Designing a minibinder against a Leptospiraceae anti-sigma factor antagonist

The target is an anti-sigma factor antagonist from Leptospiraceae.

Target sequence: MVIRETSSNQVVVITIEGEVDLYNAKELKDILDDKMRKHQYEIVVNLEKVPFMDSSGIGTLVTAMYKLKKYHGNLKVCSVHGSVAKVFKMTGMESHLEVFDTEEMAVQSLISERNSHSD

Starting binder sequence: PSERELIRAELRELRAELREVGREVEAAERAVERAAGSPGAEEAAEILDDLEDRRIWTMVIVDNLEKRLQ

Folding the sequences together gives this model.
Amino acid sequence: MVIRETSSNQVVVITIEGEVDLYNAKELKDILDDKMRKHQYEIVVNLEKVPFMDSSGIGTLVTAMYKLKKYHGNLKVCSVHGSVAKVFKMTGMESHLEVFDTEEMAVQSLISERNSHSD
Amino acid sequence: PSERELIRAELRELRAELREVGREVEAAERAVERAAGSPGAEEAAEILDDLEDRRIWTMVIVDNLEKRLQ
């Protein structure tokens, strides 16, 4: 599992490449926790290059999303496809995590939410 | 395999994971008690919090899959 980070308009984009499972989900969790410690509370996770994710991977994302909401932030997901899309649908996690077709849509959604709350 | 067969397979794995994390939570709770008032207390508490979060989300996913079978 390889993880890359970029920033766009104060939104952190975490791009994952490779399979996500019980054995490597801790690495993902540690990165998400590091962003929270750095006061970076608006996160997009890009799954375009993730061919497989199990319940531990999904659970890591959902747990991080609820932690971020305590800081008035959020976590959104983009580019879910193939078997990962099937697992999201089967587990019902689409009702908890917002999924977008593209990274740009997920980023814009967070910016829109930020502007609504800052009023 | 059918959607129901996939759900049943995932439930078997998640239920095993839930049992294991339950044991890990109990061990982490004892570690927090042992570390009380000493160096390492903060780390022990963080480990417990992480395990409790993992347990919670495993239970949520199990519940959702069980409802889907009904």

Every structure and binding outcome here comes from computational prediction, and none has been measured.

1. In the starting design, our parent, Glu17 on the binder's first helix hydrogen-bonds to target Ser56. Is the E17A variant predicted to bind less well than the parent? Yes, weaker binding is predicted, and the variant cannot be placed on the target with confidence. Alanine has no side-chain hydrogen-bond acceptor, so losing the link to Ser56 is a likely cause.

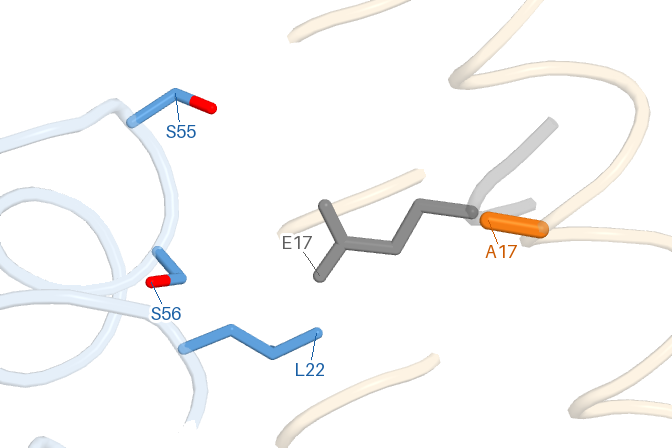
E17A beside target Leu22, Ser55 and Ser56, with the old side chain in gray, the new one in orange and target residues in blue. The close-ups each come from a single predicted structure, whose polar contacts are dashed; some don't hold up in repeat predictions, and the text doesn't count them.

2. Binder Leu14 rests against target Ser55. On the second helix, Asp50 forms a salt bridge with target Lys29, near the like-charged Asp33, and Leu65 lies against target Met90. Suppose someone claims that L14A, D50E and L65V together make a better binder. Do you agree? The prediction disagrees: it is about equal, and the parent stays. None of the new residues keeps a steady contact. The binder shifts, its Ile61 and Arg68 leave the target's Met90, Thr91 and Met93 patch, and its Ile56 meets target Thr63 and Tyr66, which may offset the losses.

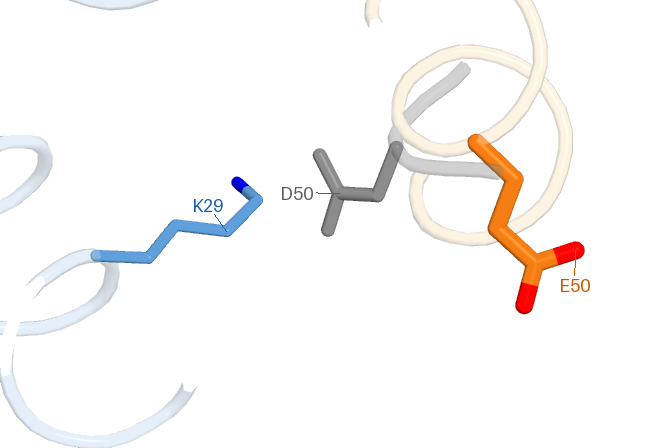
D50E beside target Lys29.

3. Glu13, on the binder's first helix, has no consistent partner on the target. True or false: E13Q would favor binding? True, as predicted, and this variant becomes the parent. Gln13 packs against target Leu22 and hydrogen-bonds to Asp54 and Ser56. Glutamate would tend to be repelled by Asp54, whereas a neutral amide can donate a hydrogen bond to it, which probably explains the gain.

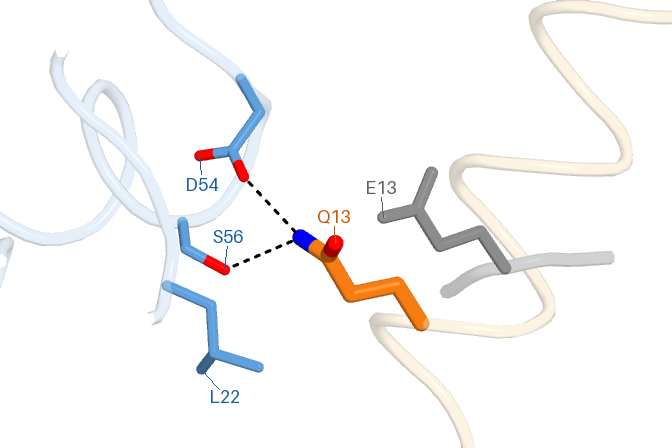
E13Q with target Leu22, Asp54 and Ser56.

4. Binder Asn64, late in the second helix, hydrogen-bonds to the backbone of target Thr91. Is N64G good or bad for binding? Very bad, by prediction, so the parent is kept. No reliable bound arrangement emerges. Glycine removes the hydrogen-bonding side chain and tends to loosen a helix, and either effect could matter in this parent.

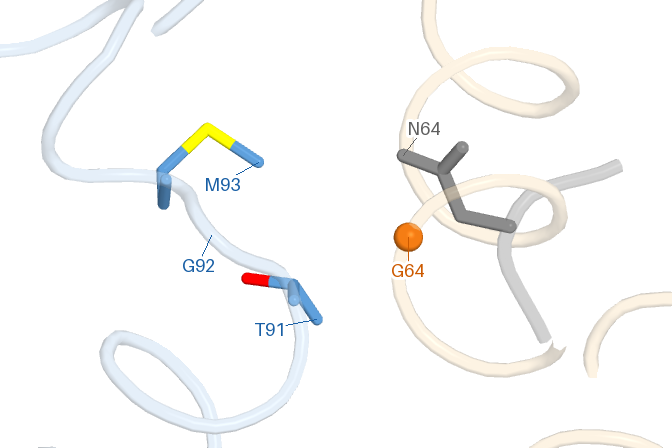
N64G with target Thr91, Gly92 and Met93.

5. Binder Glu10 hydrogen-bonds to target Ser55, including its backbone. Binder Asp53 pairs with target Lys70, and binder Arg54 grazes target Thr63. If we introduce E10Q, D53N and R54W, should we expect improvement? No, expect a steep decline, which leaves the parent in place. The variant has no trustworthy docked position. Two carboxylates become neutral, ruling out the salt bridge, and a bulky ring arrives, but we cannot tell which substitution does the harm.

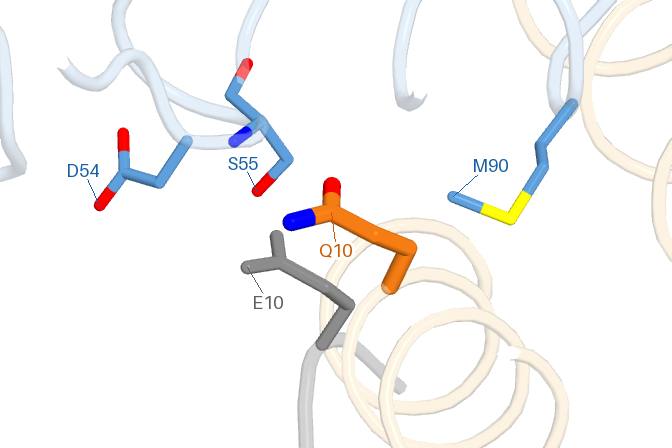
E10Q with target Asp54, Ser55 and Met90.

6. Now take binder Glu10 alone, with its hydrogen bonds to target Ser55. Does the E10R variant lose predicted affinity? Yes, a loss is predicted, and the parent stands. The binder adopts a different pose, in which Arg10 makes no lasting contact. Arginine donates hydrogen bonds where glutamate accepts them, so it probably cannot take over the same role at Ser55.

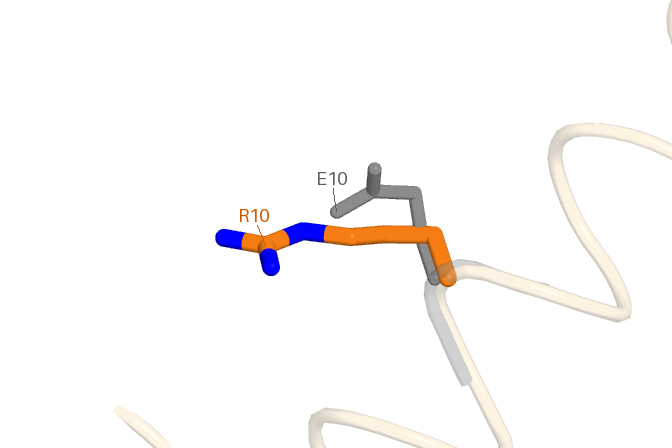
E10R, with the old binder laid onto the new pose and no target residue close enough to be drawn.

7. Along the binder's second helix, Trp57 packs against target Val62, Thr63, Tyr66 and His96, Ile61 against Thr91 and Met93, and Leu65 against Met90 and Thr91. Is weaker binding predicted for W57Y, I61T and L65Y together? Yes, far weaker binding is predicted, and none is kept. The complex is too uncertain to read contacts from. A smaller ring at 57 and a polar residue at 61 may weaken the hydrophobic face, though neither is tested separately.

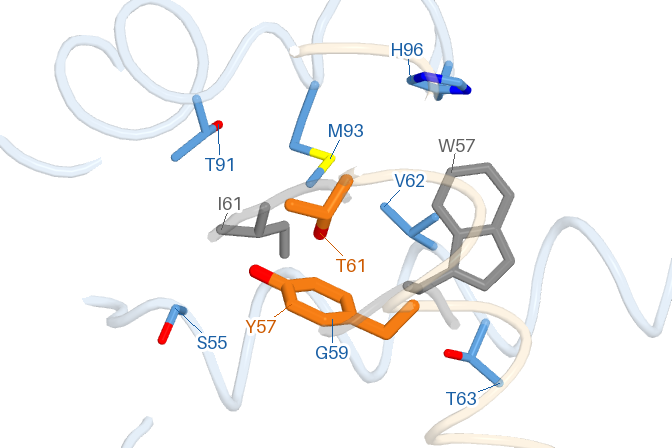
W57Y and I61T with target Ser55, Gly59, Val62, Thr63, Thr91, Met93 and His96.

8. Binder Leu65 sits against target Met90 and Thr91. The claim is that L65Y alone beats the parent. Agree or disagree? Disagree; it is predicted to bind worse and is set aside. Tyr65 keeps both neighbors and adds a hydrogen bond to target Ser55, while binder Glu3 reaches Met90. However, binder Glu10 now lies near target Asp54, and repulsion between these acids may outweigh the added contacts.

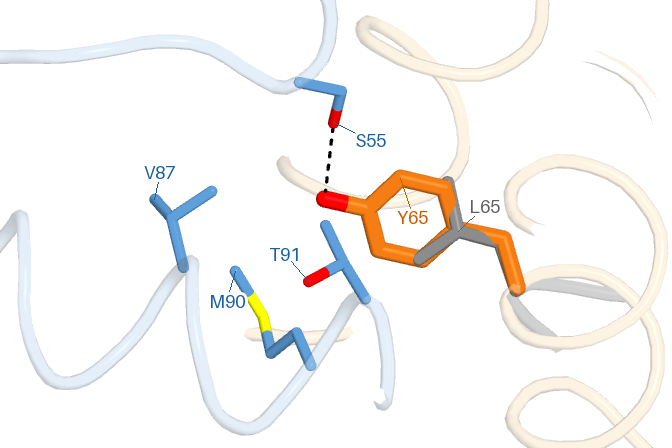
L65Y with target Ser55, Val87, Met90 and Thr91.

9. In this parent, binder Glu17 leans on target Leu22 and hydrogen-bonds to Ser56. True or false: E17H would favor binding? False; it is expected to disfavor binding, so glutamate stays. His17 still touches Leu22 but misses Ser56, and binder Gln13 loses its hold on Leu22, Asp54 and Ser56. Taken with the alanine result, this suggests that Glu17's hydrogen bond helps seat this stretch of helix.

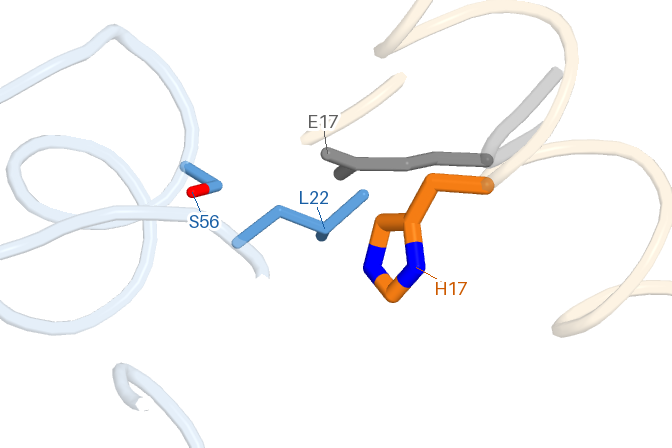
E17H with target Leu22 and Ser56.

10. On the binder's second helix, Met59 has no steady target contact, Asn64 bonds to the backbone of target Thr91, and Leu65 packs against Met90 and Thr91. Good or bad for binding: M59P, N64G and L65Y together? Good, the prediction says, and all three enter the new parent. Pro59 makes no regular contact, Gly64 skims Met90 and Thr91, and Tyr65 rests on both. The binder shifts: Glu3 reaches target Met90, and Asp49 pairs with target Lys29, though near Asp33. Meanwhile Glu10 loses its bond to the Ser55 backbone, and Gln13 leaves Leu22 and Asp54. N64G and L65Y each hurt alone, so the combination seems to work through a new fit. Proline may reshape the helix, but its contribution is not isolated.

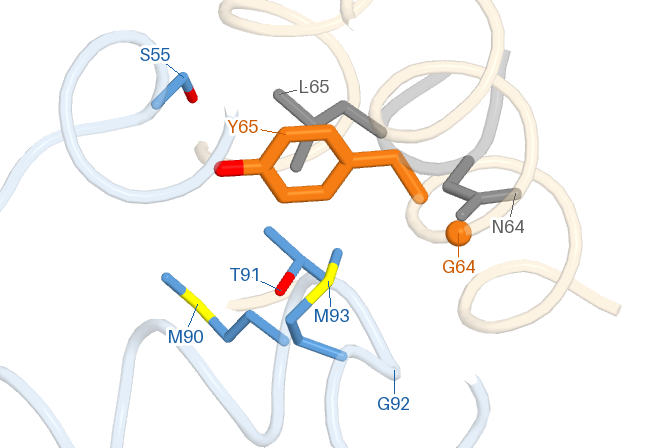
L65Y and N64G with target Ser55, Met90, Thr91, Gly92 and Met93.

11. Binder Glu10 now only brushes target Ser55. If we introduce E10D, should we expect the binder to improve? No, expect a decline, so Glu10 remains. Asp10 brushes Ser55 in much the same way, and the contacts do not explain the difference. Aspartate's poorer fit to helices is one possibility.

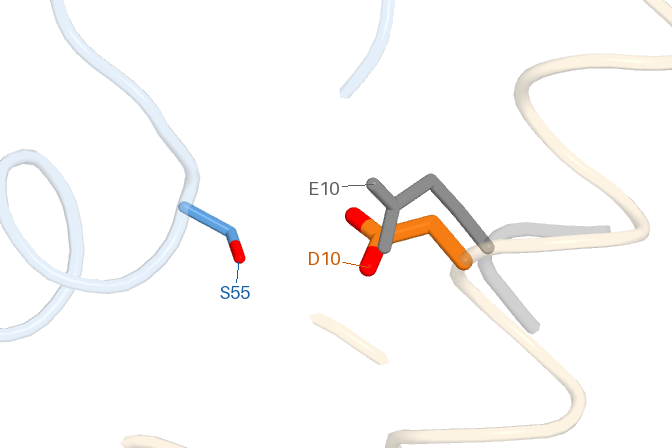
E10D beside target Ser55.

12. Binder Glu46, in the second helix, makes only glancing contact with target Lys26. Is the E46P variant expected to lose affinity? Yes, the predicted loss is large, and the parent is unchanged. No dependable binding mode is found. With so little direct contact at stake, the likelier cause is the backbone: proline lacks the amide hydrogen that a helix uses, and may distort it here.

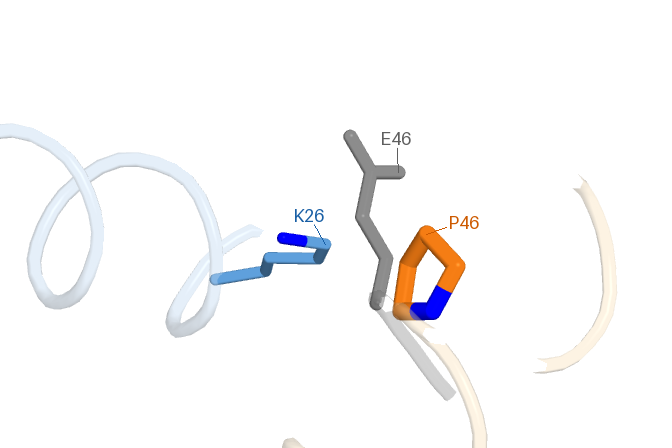
E46P beside target Lys26.

13. Binder Asp50 now packs against target Lys26 and forms a salt bridge with it. Is the D50P variant expected to bind less well than the parent? Yes, much weaker binding is predicted, and we keep aspartate. The variant's position on the target is uncertain. Proline removes the charge and may also bend the helix, and this result cannot separate the two effects.

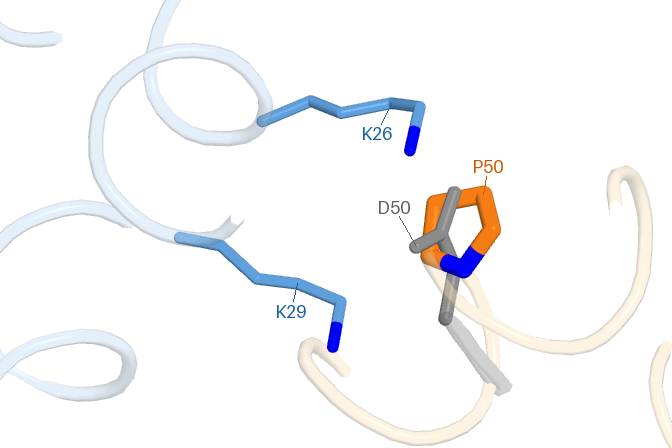
D50P laid onto the earlier design's pose, with target Lys26 and Lys29.

14. Stay with binder Asp50 and its salt bridge to target Lys26. Someone claims that D50Y makes a better binder. Do you agree? The prediction firmly disagrees: it is far worse, and the parent holds. Tyr50 only grazes target Leu22, Ala25, Lys26 and Lys29. Tyrosine suits a helix better than proline does, so this result points more directly to the value of an acid facing the lysines.

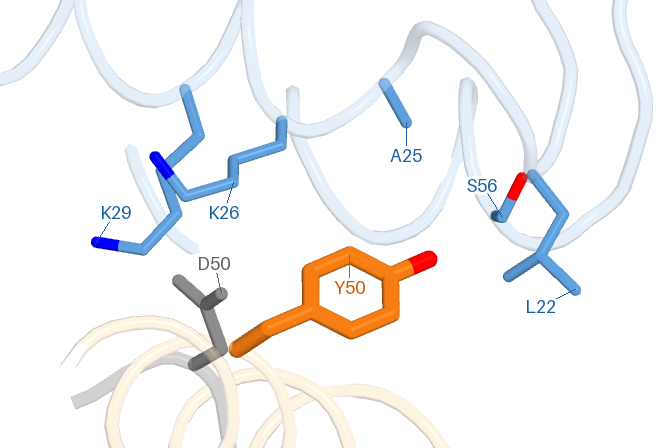
D50Y with target Leu22, Ala25, Lys26, Lys29 and Ser56.

15. Val60, on the binder's second helix, lies against target Val62 and His96. True or false: V60I would favor binding? True, and by a large predicted margin, making this variant the parent. Ile60 keeps His96 and packs against Tyr66 in place of Val62. Isoleucine is branched like valine but one carbon longer, which plausibly lets it fit more snugly against the two rings.

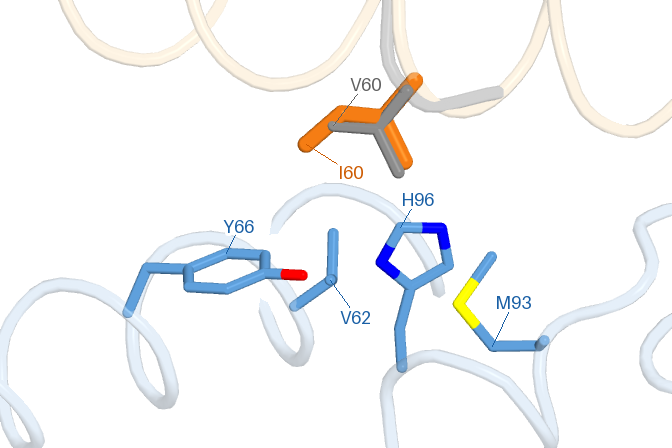
V60I with target Val62, Tyr66, Met93 and His96.

16. With Ile60 in place, binder Asp50 still packs and pairs with target Lys26. Is D50Y good or bad for binding in this parent? Bad, as predicted, so it is not adopted. Tyr50 now packs against Lys26 and Lys29, and the penalty is smaller than before. Even so, a ring lying along the lysines apparently does not repay the lost salt bridge.

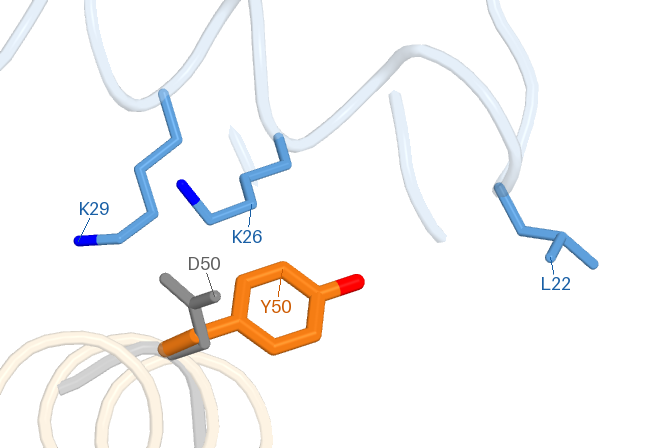
D50Y with target Leu22, Lys26 and Lys29.

The best design overall is the variant from paragraph 15, carrying E13Q, M59P, V60I, N64G and L65Y. It is predicted to bind far better than the starting design, with a confidently modelled interface.

Final binder sequence: PSERELIRAELRQLRAELREVGREVEAAERAVERAAGSPGAEEAAEILDDLEDRRIWTPIIVDGYEKRLQ

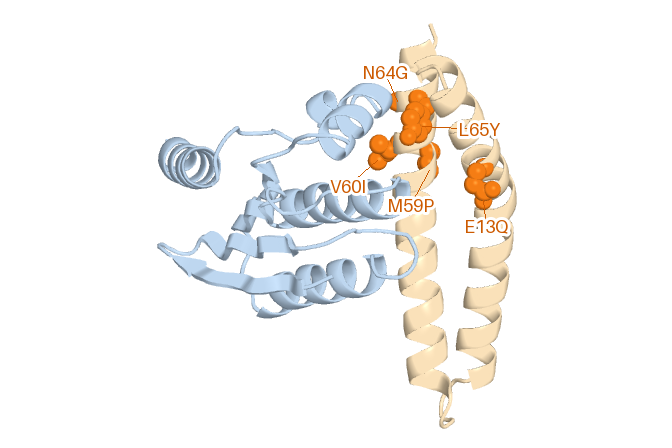
The whole final complex, with the target in pale blue, the binder in pale orange and side chains that differ from the start as orange spheres.

What does this target want from a binder? The predictions favor a second helix with a nonpolar face. Binder Ile60 against target Tyr66 and His96 gives the clearest single gain. Around it, binder Ile56 meets Thr63, Trp57 covers Ser55, Ser56 and Gly59, and Ile61 meets Ile58. Target Met90 gathers binder Glu3, Ile7, Tyr65 and Arg68, although Arg68 sits near the like-charged Lys89.

Facing the target's lysines, the predictions favor acids: binder Asp50 for Lys26, Asp49 for Lys29, and Asp53 for Lys29 and Lys67, with the latter two also close to the target's acidic Asp33. Of these, only position 50 is tested alone, and it prefers aspartate to tyrosine or proline. On the first helix, glutamate is favored at 10 and 17 and glutamine at 13, although these preferences come from earlier parents and none is a firm contact in the final complex.

The predictions argue against proline at 46 or 50, against arginine or aspartate at 10, and against alanine or histidine at 17. They also warn against introducing Gly64 or Tyr65 singly, since these are favored only together and alongside Pro59.